The target was a DNA-binding protein from Phycisphaerales.

Target sequence: MSSTSLGGPIPAESFARQVAEQALAEFLRRGVISPEFLDTSSAATYLGMSRQWLEIARHKGEGPPYTKLSDAKGGAVRYRRSDLDAFMAERRVGGARR

Starting antibody Fv, with heavy (HC) and light (LC) chains each numbered sequentially: VH: QVQLVESGGGLVQPGGSLRLSCAASGLPISELVLNWVRQAPGKGLEWVSVITLGGYTFYADSVKGRFTISRHNSKNTLYLEMNSLRPEDTAVYYCARSDSDKGGGMDVWGQGTTVTVSS VL: DIQLTQSPSSLSASVGDRVTITCQASQDIRKFLNWYQQKPGKAPKLLIYDASTLHTGVPSRFSASGSGTDFTFTISSLQPEDIATYYCQHSFKFPGDGYTFGGGTKVEIK

Computed backbone of the complex, before any changes:
């Protein structure tokens, strides 16, 4: 329930962002938003890559699909687990498919 | 605080098999990216294998088809099953956690377990 | 695959000296390079990641820089406890395609 702490002054647009972030946190706590969604750090860990690698891939239009949580530049993103699995499947070599 | 402890090393003849264990504590092993890294006597570090959080596995070319990395979540233990062992597999074997927030750097290491492959 | 070539393979220096080690990648790896210290008989220790970021608790006499193919690791004032072998390691490709170490640089005190 600590989703409201943004620090600093709270102008109108910061208040709206704070409210949106609280709503997302509440949805995640209740399981309304699928546990399959991962932040950038967790998605990188899922793939075995650094967070910085995945951030640069996103900037260059490479790497797995993602969802922006807001339209703000530099806003938080989420990766769907199934999209991470599809990304890895496309890159597999050896074994049955690599 | 994550801690890693390797075991299972020993002396084995060429062509033999051995299974190494790496016991993890401080976090569930299913939340970690874990590597095996080896070091032959007097030589440098050689990455061997990794299992990612998503369960994806990768191997160095030198061990593909002979080594299998796996984990057992309820035992919180990482394994390296080594088959068709060769004298050049002689090394200290470390398990190590990669941290995605630290460049994928291996920031937690065990103390290693020694494998000797000799006639 | 990406090859990492460290230079020199060994060096001797006096306490207080500036020590420089280089790591050259066979292809552009941007800033995806990490540095490790391994003291005799011990496991390696992460010192620097993403080419230049000091890991928590690492003394400020250690630094590194570079991008692309040429990377440099520096000890500004060598201390007796810095006797170790230093390794670079890249994280540019997926683990199976690119998690390799350089050959190492052994640092000794004259």
């Amino acid at each position: 329930m600590s989703s409201t702490s943004l620090g600093g002054p709270i102008p109108a647009e910061s208040f709206a962002r704070q409210v949106a972030e609280q709503a997302l946190a509440e949805f995640l706590r209740r399981g309304v938003i699928s546990p399959e969604f991962l932040d950038t750090s967790s998605a990188a860990t899922y793939l075995g890559m650094s967070r910085q690698w995945l951030e640069i891939a996103r900037h260059k239009g490479e790497g797995p699909p993602y969802t922006k949580l807001s339209d703000a530049k530099g806003g938080a993103v989420r990766y769907r687990r199934s999209d991470l699995d599809a990304f890895m499947a496309e890159r597999r070599v050896g074994g049955a498919r690599r | 605080q994550v801690q890693l402890v390797e075991s299972g090393g020993g002396l084995v003849q060429p062509g033999g098999s051995l299974r190494l264990s790496c016991a993890a504590s401080g976090l569930p092993i299913s939340e970690l990216v874990l590597n095996w890294v080896r070091q032959a006597p007097g030589k440098g570090l050689e990455w061997v294998s990794v299992i990612t959080l998503g369960g994806y596995t990768f191997y160095a070319d030198s061990v593909k088809g002979r080594f299998t990395i796996s984990r057992h979540n309820s035992k919180n233990t990482l394994y390296l099953e080594m088959n068709s062992l060769r004298p050049e597999d002689t090394a200290v074997y470390y398990c190590a956690r990669s941290d995605s927030d630290k460049g994928g750097g291996m920031d937690v290491w065990g103390q290693g377990t020694t494998v000797t492959v000799s006639s | 695959d990406i090859q990492l070539t460290q230079s020199p393979s060994s060096l001797s220096a006096s306490v207080g000296d500036r020590v420089t080690i280089t790591c050259q990648a066979s292809q552009d790896i941007r800033k995806f390079l990490n540095w490790y210290q391994q003291k005799p008989g011990k496991a390696p220790k992460l010192l620097i990641y993403d080419a230049s970021t000091l890991h928590t608790g690492v003394p400020s006499r250690f630094s590194a820089s570079g991008s692309g193919t040429d990377f440099t690791f520096t000890i500004s004032s060598l201390q007796p406890e810095d006797i170790a072998t230093y390794y670079c390691q890249h994280s540019f490709k997926f683990p199976g395609d690119g998690y390799t170490f350089g050959g190492g640089t052994k640092v000794e005190i004259k």

All structures and binding effects were computed from models of the complex, not measured.

The first mutant carried LC p.Lys93Asn, at a CDR-L3 lysine that only grazed target Met49. The predicted call was reduced binding. Asn93 made no lasting contact, LC Phe92 lost its backbone hydrogen bond to target Trp53, and LC Phe94 traded target Trp53 and Phe87 for Gly48. The lysine may have helped position its neighbours.

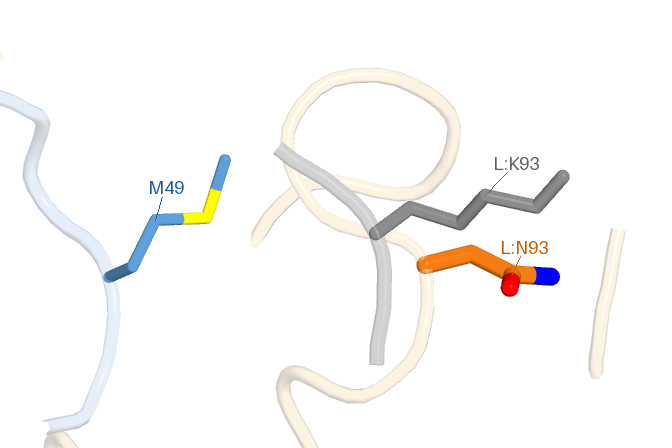
LC p.Lys93Asn near target Met49, with the old side chain gray, the new one orange and target residues blue. The close-ups each come from a single predicted structure, whose polar contacts are dashed; only those that persist from model to model count as bonds in the text.

HC p.Phe58Glu replaced a CDR-H2 ring that rested on target Met88. This mutant was predicted to bind less tightly than the parent sequence. Glu58 had no stable partner, although LC Phe94 picked up target Leu47. A carboxylate was probably a poor cover for the nonpolar methionine.

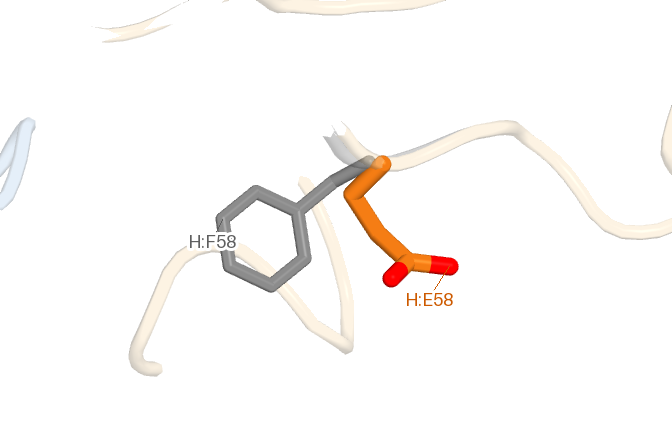
HC p.Phe58Glu, with the old binder laid onto the new pose and no target residue close enough to draw.

HC p.Phe58Leu was paired with LC p.Phe32Tyr, in CDR-L1. The former ring touched target Met88, and the latter target Gln52, Trp53 and Ile56. The modelled interface was far less stable. No reliable pose emerged, so neither the smaller leucine nor the added hydroxyl could be singled out.

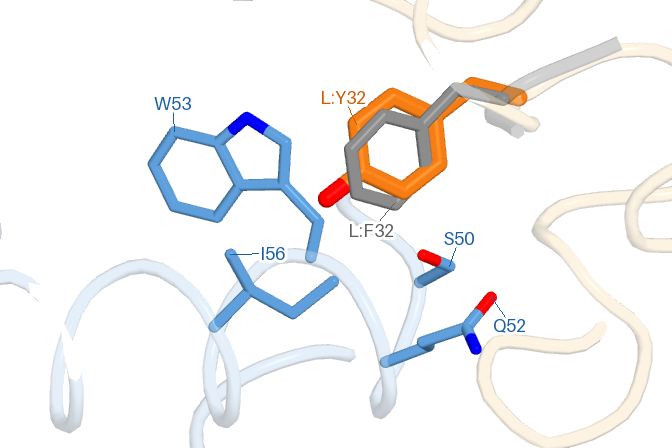
LC p.Phe32Tyr with target Ser50, Gln52, Trp53 and Ile56.

HC p.Ser100Gly removed a CDR-H3 side chain. The serine hydrogen-bonded to target Ser41 and Thr45, lay against Ala44, Thr45 and Ser50, and paired backbones with Arg51. The predicted result was a large loss of binding. The complex could not be modelled with confidence, perhaps because glycine gave up packing and loosened the loop.

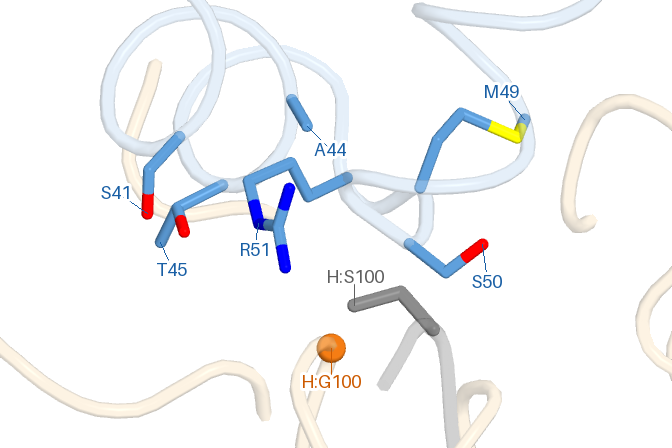
HC p.Ser100Gly with target Ser41, Ala44, Thr45, Ser50 and Arg51.

HC p.Leu53Val shortened a CDR-H2 residue that touched target Thr45 and Tyr46 and shared a backbone hydrogen bond with Thr45. It appeared to improve modelled binding and entered the parent sequence. Valine made the same contacts, so these did not explain the gain. Its β-branching might have steadied the loop.

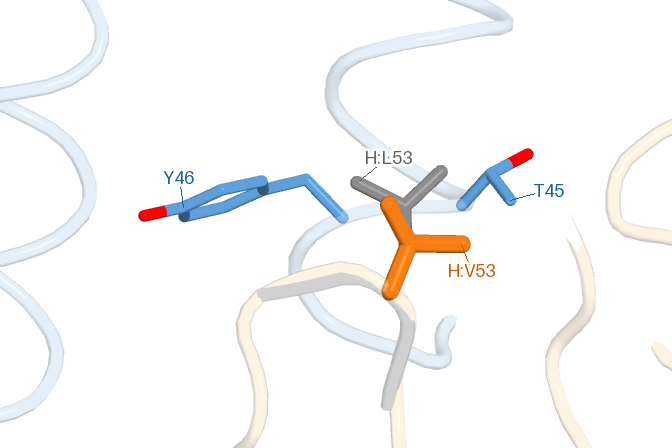
HC p.Leu53Val with target Thr45 and Tyr46.

HC p.Phe58Tyr came with LC p.Tyr99Gln. The phenylalanine covered target Met88, while the CDR-L3 tyrosine hydrogen-bonded to the backbone of target Gly48. The prediction was sharply reduced binding. With no dependable pose, the cause stayed open, though glutamine may have lacked the reach and rigidity of tyrosine.

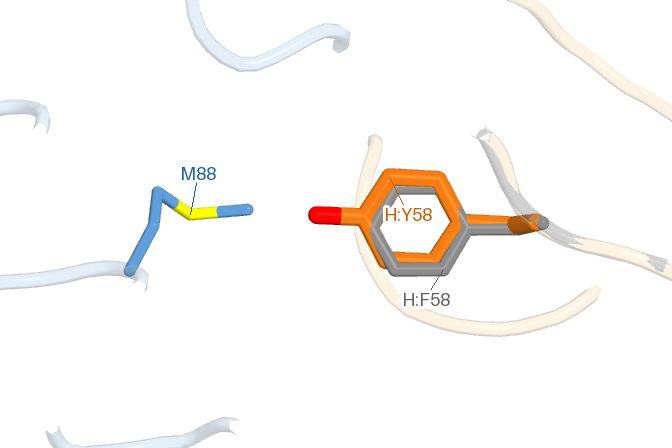
HC p.Phe58Tyr with target Met88, the mutant laid onto the earlier design's pose.

HC p.Tyr56Phe took the hydroxyl from a CDR-H2 residue that hydrogen-bonded to target Asp85 and Arg97 and leaned on Met88. The mutant was expected to bind about as tightly as the parent sequence and was not kept. Phe56 nestled against target Tyr46, Asp85 and Met88, while HC Val53 lost its backbone bond to target Thr45. Packing seemingly offset the missing hydrogen bonds.

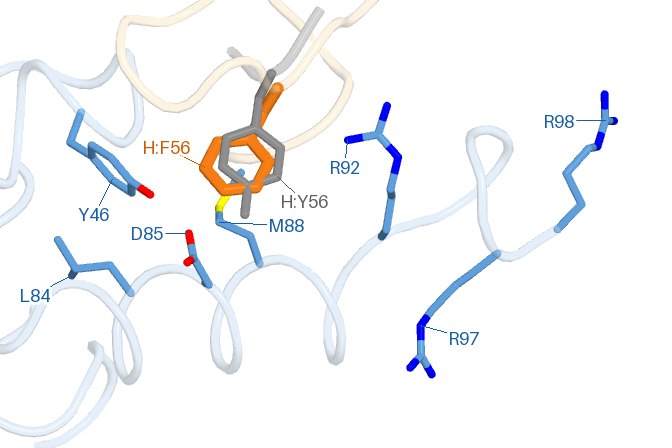
HC p.Tyr56Phe with target residues including Tyr46, Asp85, Met88 and Arg97.

HC p.Gly54Asp and LC p.Pro95Phe altered a CDR-H2 glycine that paired backbones with target Tyr46 and a CDR-L3 proline that touched target Gly48. The computed interface was much less stable. No trustworthy pose was found. Either bulkier residue could have crowded the target or reshaped its own loop.

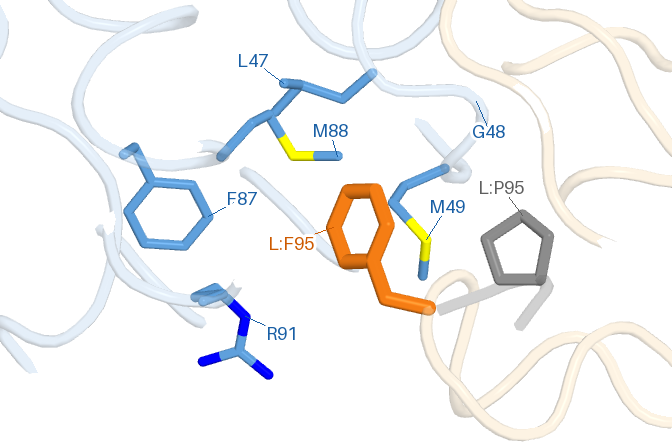
LC p.Pro95Phe with target residues including Leu47, Gly48 and Met49, the mutant laid onto the earlier design's pose.

HC p.Gly55Arg, HC p.Gly103His and LC p.Phe94Tyr were made together. HC Gly55 had no regular contact, HC Gly103 brushed target Ser50, and LC Phe94 sat among target Met49, Trp53, Phe87, Met88 and Arg91. The predicted result was a severe loss of binding. The pose was uncertain; a hydroxyl in that largely nonpolar pocket was one possible cause, and the lost glycines another.

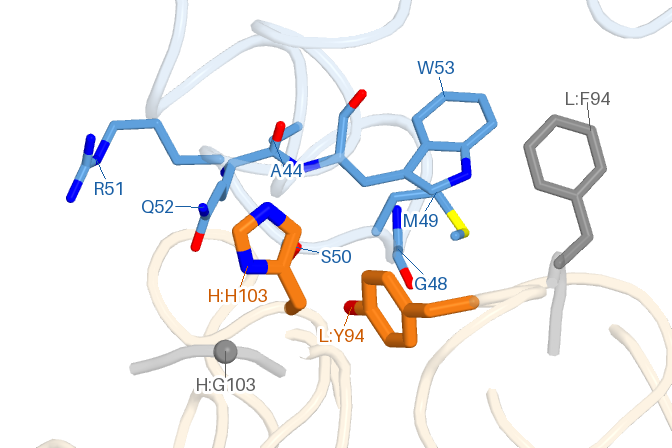
LC p.Phe94Tyr and HC p.Gly103His with target residues including Met49, Ser50 and Trp53, the mutant laid onto the earlier design's pose.

HC p.Tyr56Phe returned alongside LC p.Phe32Leu. The tyrosine engaged target Asp85, Arg97 and Met88, and the phenylalanine target Gln52, Trp53 and Ile56. The pair appeared to improve predicted binding, and both joined the parent sequence. HC Phe56 behaved as before, again with the HC Val53 backbone bond lost, and LC Leu32 kept the old ring's partners. Since HC p.Tyr56Phe alone had been neutral, leucine probably supplied the gain, perhaps by fitting the target helix more comfortably.

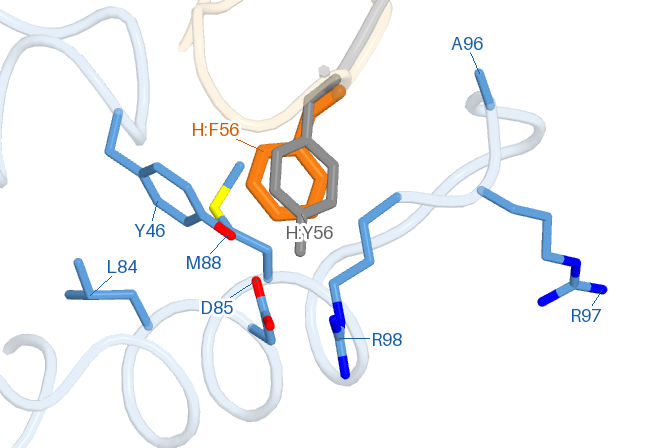
HC p.Tyr56Phe with target residues including Tyr46, Asp85, Met88 and Arg97.

HC p.Phe56Tyr, HC p.Ser100Gly and LC p.Leu32Met changed the residues facing, respectively, target Tyr46, Asp85 and Met88; the stretch from Ser41 to Arg51; and Gln52, Trp53 and Ile56. The predicted call was weaker binding. HC Tyr56 regained its hydrogen bond to target Asp85, and HC Val53 its bond to target Thr45. However, HC Gly100 kept only the backbone bond to target Arg51, and LC Met32 missed target Ile56. Lost packing at either site could have been responsible.

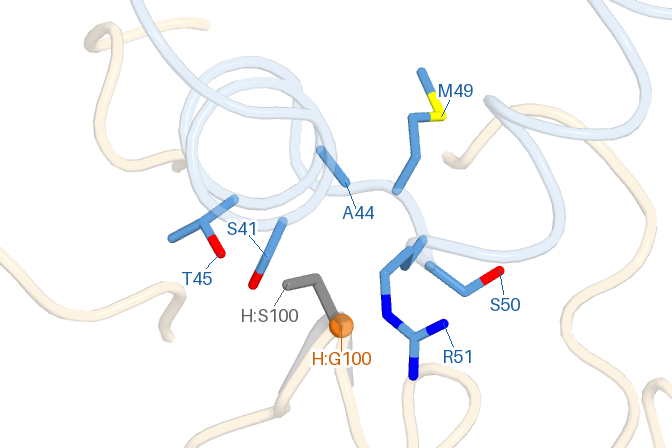
HC p.Ser100Gly with target Ser41, Ala44, Thr45, Met49, Ser50 and Arg51.

HC p.Ser100Ala trimmed the serine that hydrogen-bonded to target Ser41 and Thr45. The mutant was predicted to bind about as tightly as the parent sequence, which stayed unchanged. Alanine lost those bonds but retained the packing on target Ala44, Thr45 and Ser50 and the backbone bond to Arg51. Set beside glycine, this suggested that the β-carbon mattered more than the hydroxyl.

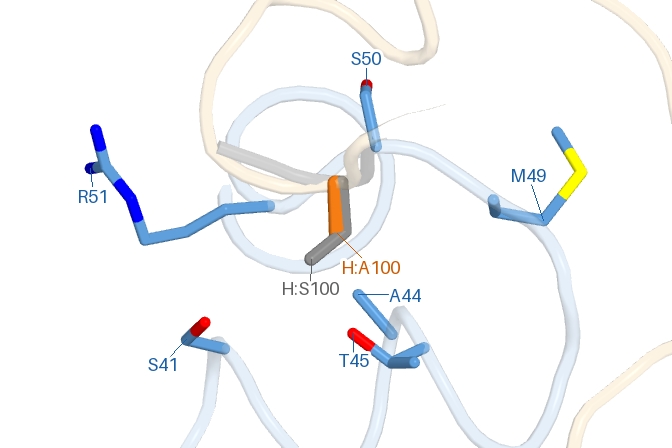
HC p.Ser100Ala with target Ser41, Ala44, Thr45, Ser50 and Arg51.

HC p.Thr57Ile, HC p.Gly104Ala and LC p.Arg30Asp were combined. HC Thr57 made no consistent contact, HC Gly104 skimmed target Ser50, and LC Arg30 touched target Ile56 near the like charge of Lys60. The modelled interface was more stable, and all three were carried forward. HC Ile57 remained out of contact, HC Ala104 settled on target Ser50, and LC Asp30 kept target Ile56. HC Phe56 gained target Leu47, while LC Pro95 lost target Met49. Relieved repulsion and added packing were both plausible, but no mutation was isolated.

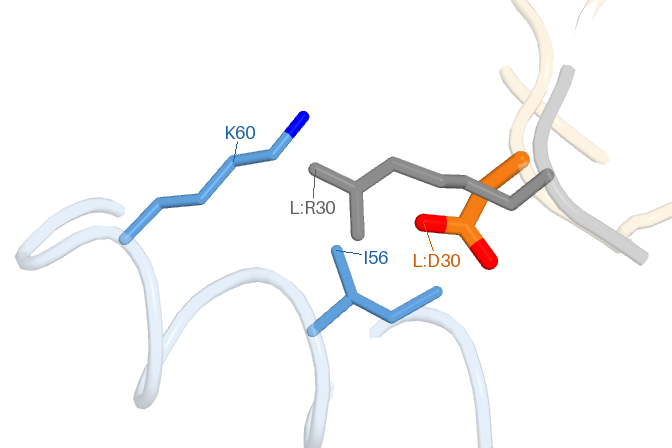
LC p.Arg30Asp with target Ile56 and Lys60.

HC p.Gly54Tyr and HC p.Phe58Pro replaced the glycine bonded to the backbone of target Tyr46 and the ring on target Met88. The expected result was a loss of binding. Tyr54 kept that bond and reached target Tyr46, Asp85 and Met88, but Pro58 had no persistent contact. HC Thr52 lost its hydrogen bond to target Tyr46, and HC Phe56 left target Tyr46 and Leu47. The new ring may have displaced its neighbours, or proline distorted CDR-H2.

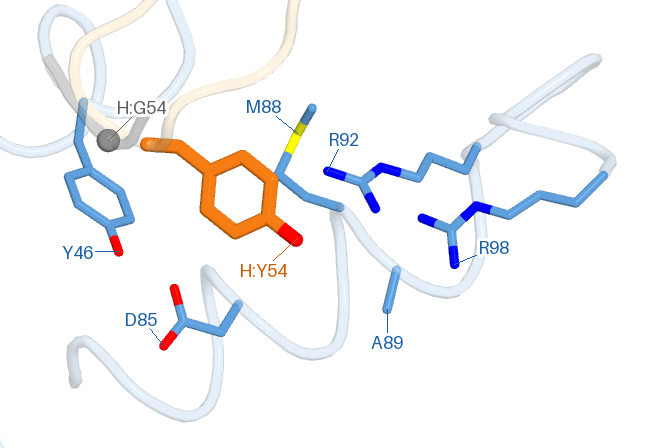
HC p.Gly54Tyr with target residues including Tyr46, Asp85 and Met88.

HC p.Gly54Val, HC p.Ser100Phe and HC p.Gly103Tyr enlarged small residues lying at target Tyr46, Thr45 and Ser50, respectively. Together they appeared to impair predicted binding greatly. No credible pose resulted. Crowding was a likely reason, though it could not be assigned to one position.

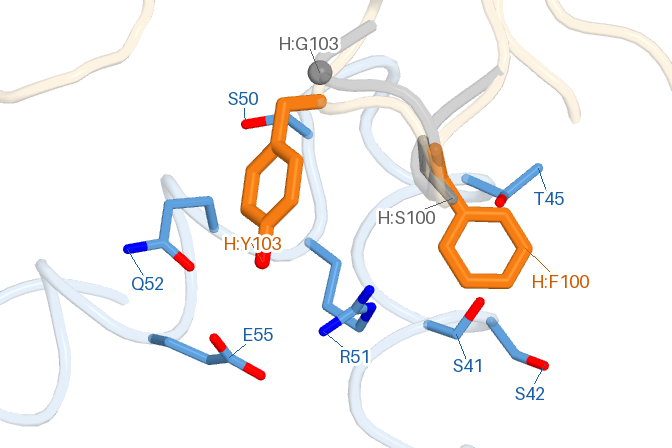
HC p.Ser100Phe and HC p.Gly103Tyr with target residues including Ser41, Thr45, Ser50 and Arg51, the mutant laid onto the earlier design's pose.

HC p.Gly54Lys alone changed the glycine that paired backbones with target Tyr46. The predicted call was far weaker binding. Lysine touched target Tyr46 and formed a salt bridge with Asp85, but its backbone bond was gone. HC Thr52, Val53 and Phe56 also lost their hold on target Tyr46. A side chain here seemed to disturb the loop's close fit, which the salt bridge did not make up for.

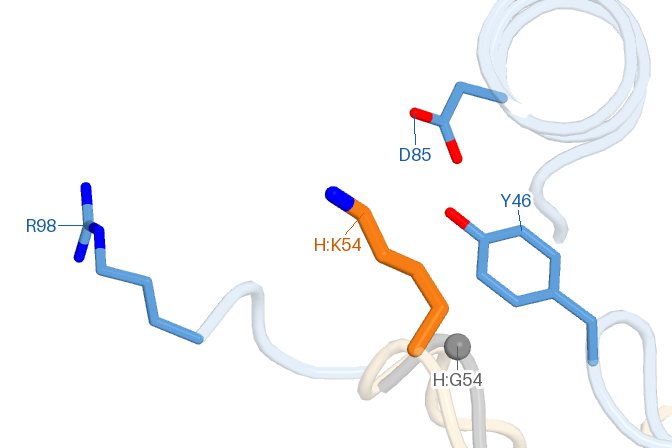
HC p.Gly54Lys with target Tyr46, Asp85 and Arg98.

HC p.Ile29Val, HC p.Ser100Ala and LC p.Ser91Lys altered a non-contacting CDR-H1 residue, the serine on target Thr45, and a CDR-L3 serine that lightly touched target Met49, Ser50 and Trp53. The mutant was computed to bind about as tightly as the parent sequence and was not adopted. HC Val29 stayed out of contact, and HC Ala100 held target Ala44, Thr45 and Arg51. LC Lys91 and Pro95 met target Met49, while LC Phe94 lost it and target Phe87. LC Asp30 formed a salt bridge with target Lys60, and the backbone bond to target Trp53 passed from LC Phe92 to Lys93. Gains and losses apparently cancelled.

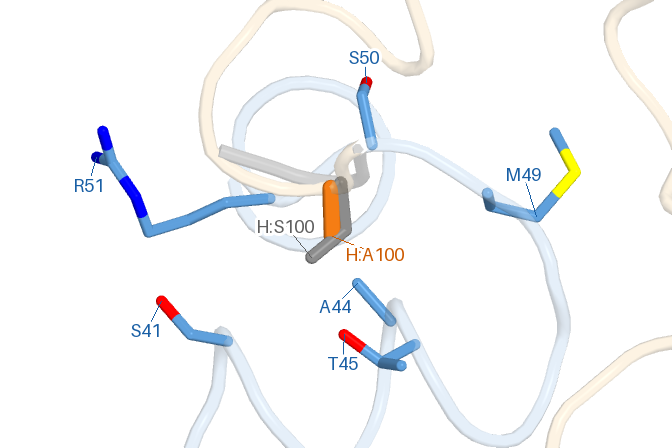
HC p.Ser100Ala with target Ser41, Ala44, Thr45, Met49, Ser50 and Arg51.

The best design carried HC p.Leu53Val, p.Tyr56Phe, p.Thr57Ile and p.Gly104Ala, with LC p.Arg30Asp and p.Phe32Leu. It had a confidently modelled interface and was predicted to bind far better than the start.

Final sequence: VH: QVQLVESGGGLVQPGGSLRLSCAASGLPISELVLNWVRQAPGKGLEWVSVITVGGFIFYADSVKGRFTISRHNSKNTLYLEMNSLRPEDTAVYYCARSDSDKGAGMDVWGQGTTVTVSS VL: DIQLTQSPSSLSASVGDRVTITCQASQDIDKLLNWYQQKPGKAPKLLIYDASTLHTGVPSRFSASGSGTDFTFTISSLQPEDIATYYCQHSFKFPGDGYTFGGGTKVEIK

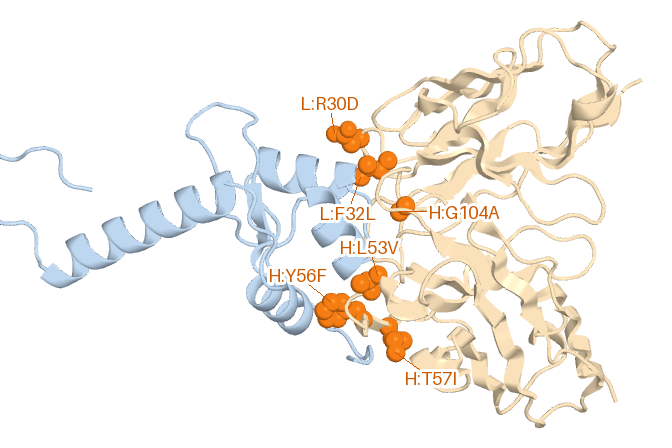
The final complex, with the target pale blue, the binder pale orange and side chains that differ from the start as orange spheres.

Overall, the predictions favored small residues close to the target backbone and nonpolar side chains on its hydrophobic patches. Around target Thr45 to Gly48, they favored HC Val53 and Gly54, with hydrogen bonds from HC Thr52 and LC Tyr99. Target Met88 suited aromatic rings at HC 56 and 58, and LC Phe94 filled the adjoining pocket. HC 100 suited serine or alanine, beside the salt bridge from HC Asp101 to target Arg51. Leucine at LC 32 suited target Trp53 and Ile56. Aspartate at LC 30, near target Lys60, and alanine at HC 104 were favored only as part of a combination.

The predictions argued against glycine at HC 100, glutamate at HC 58, asparagine at LC 93 and lysine at HC 54. Every other replacement of HC Gly54, Phe58 or Gly103 also fared worse, although always alongside other mutations.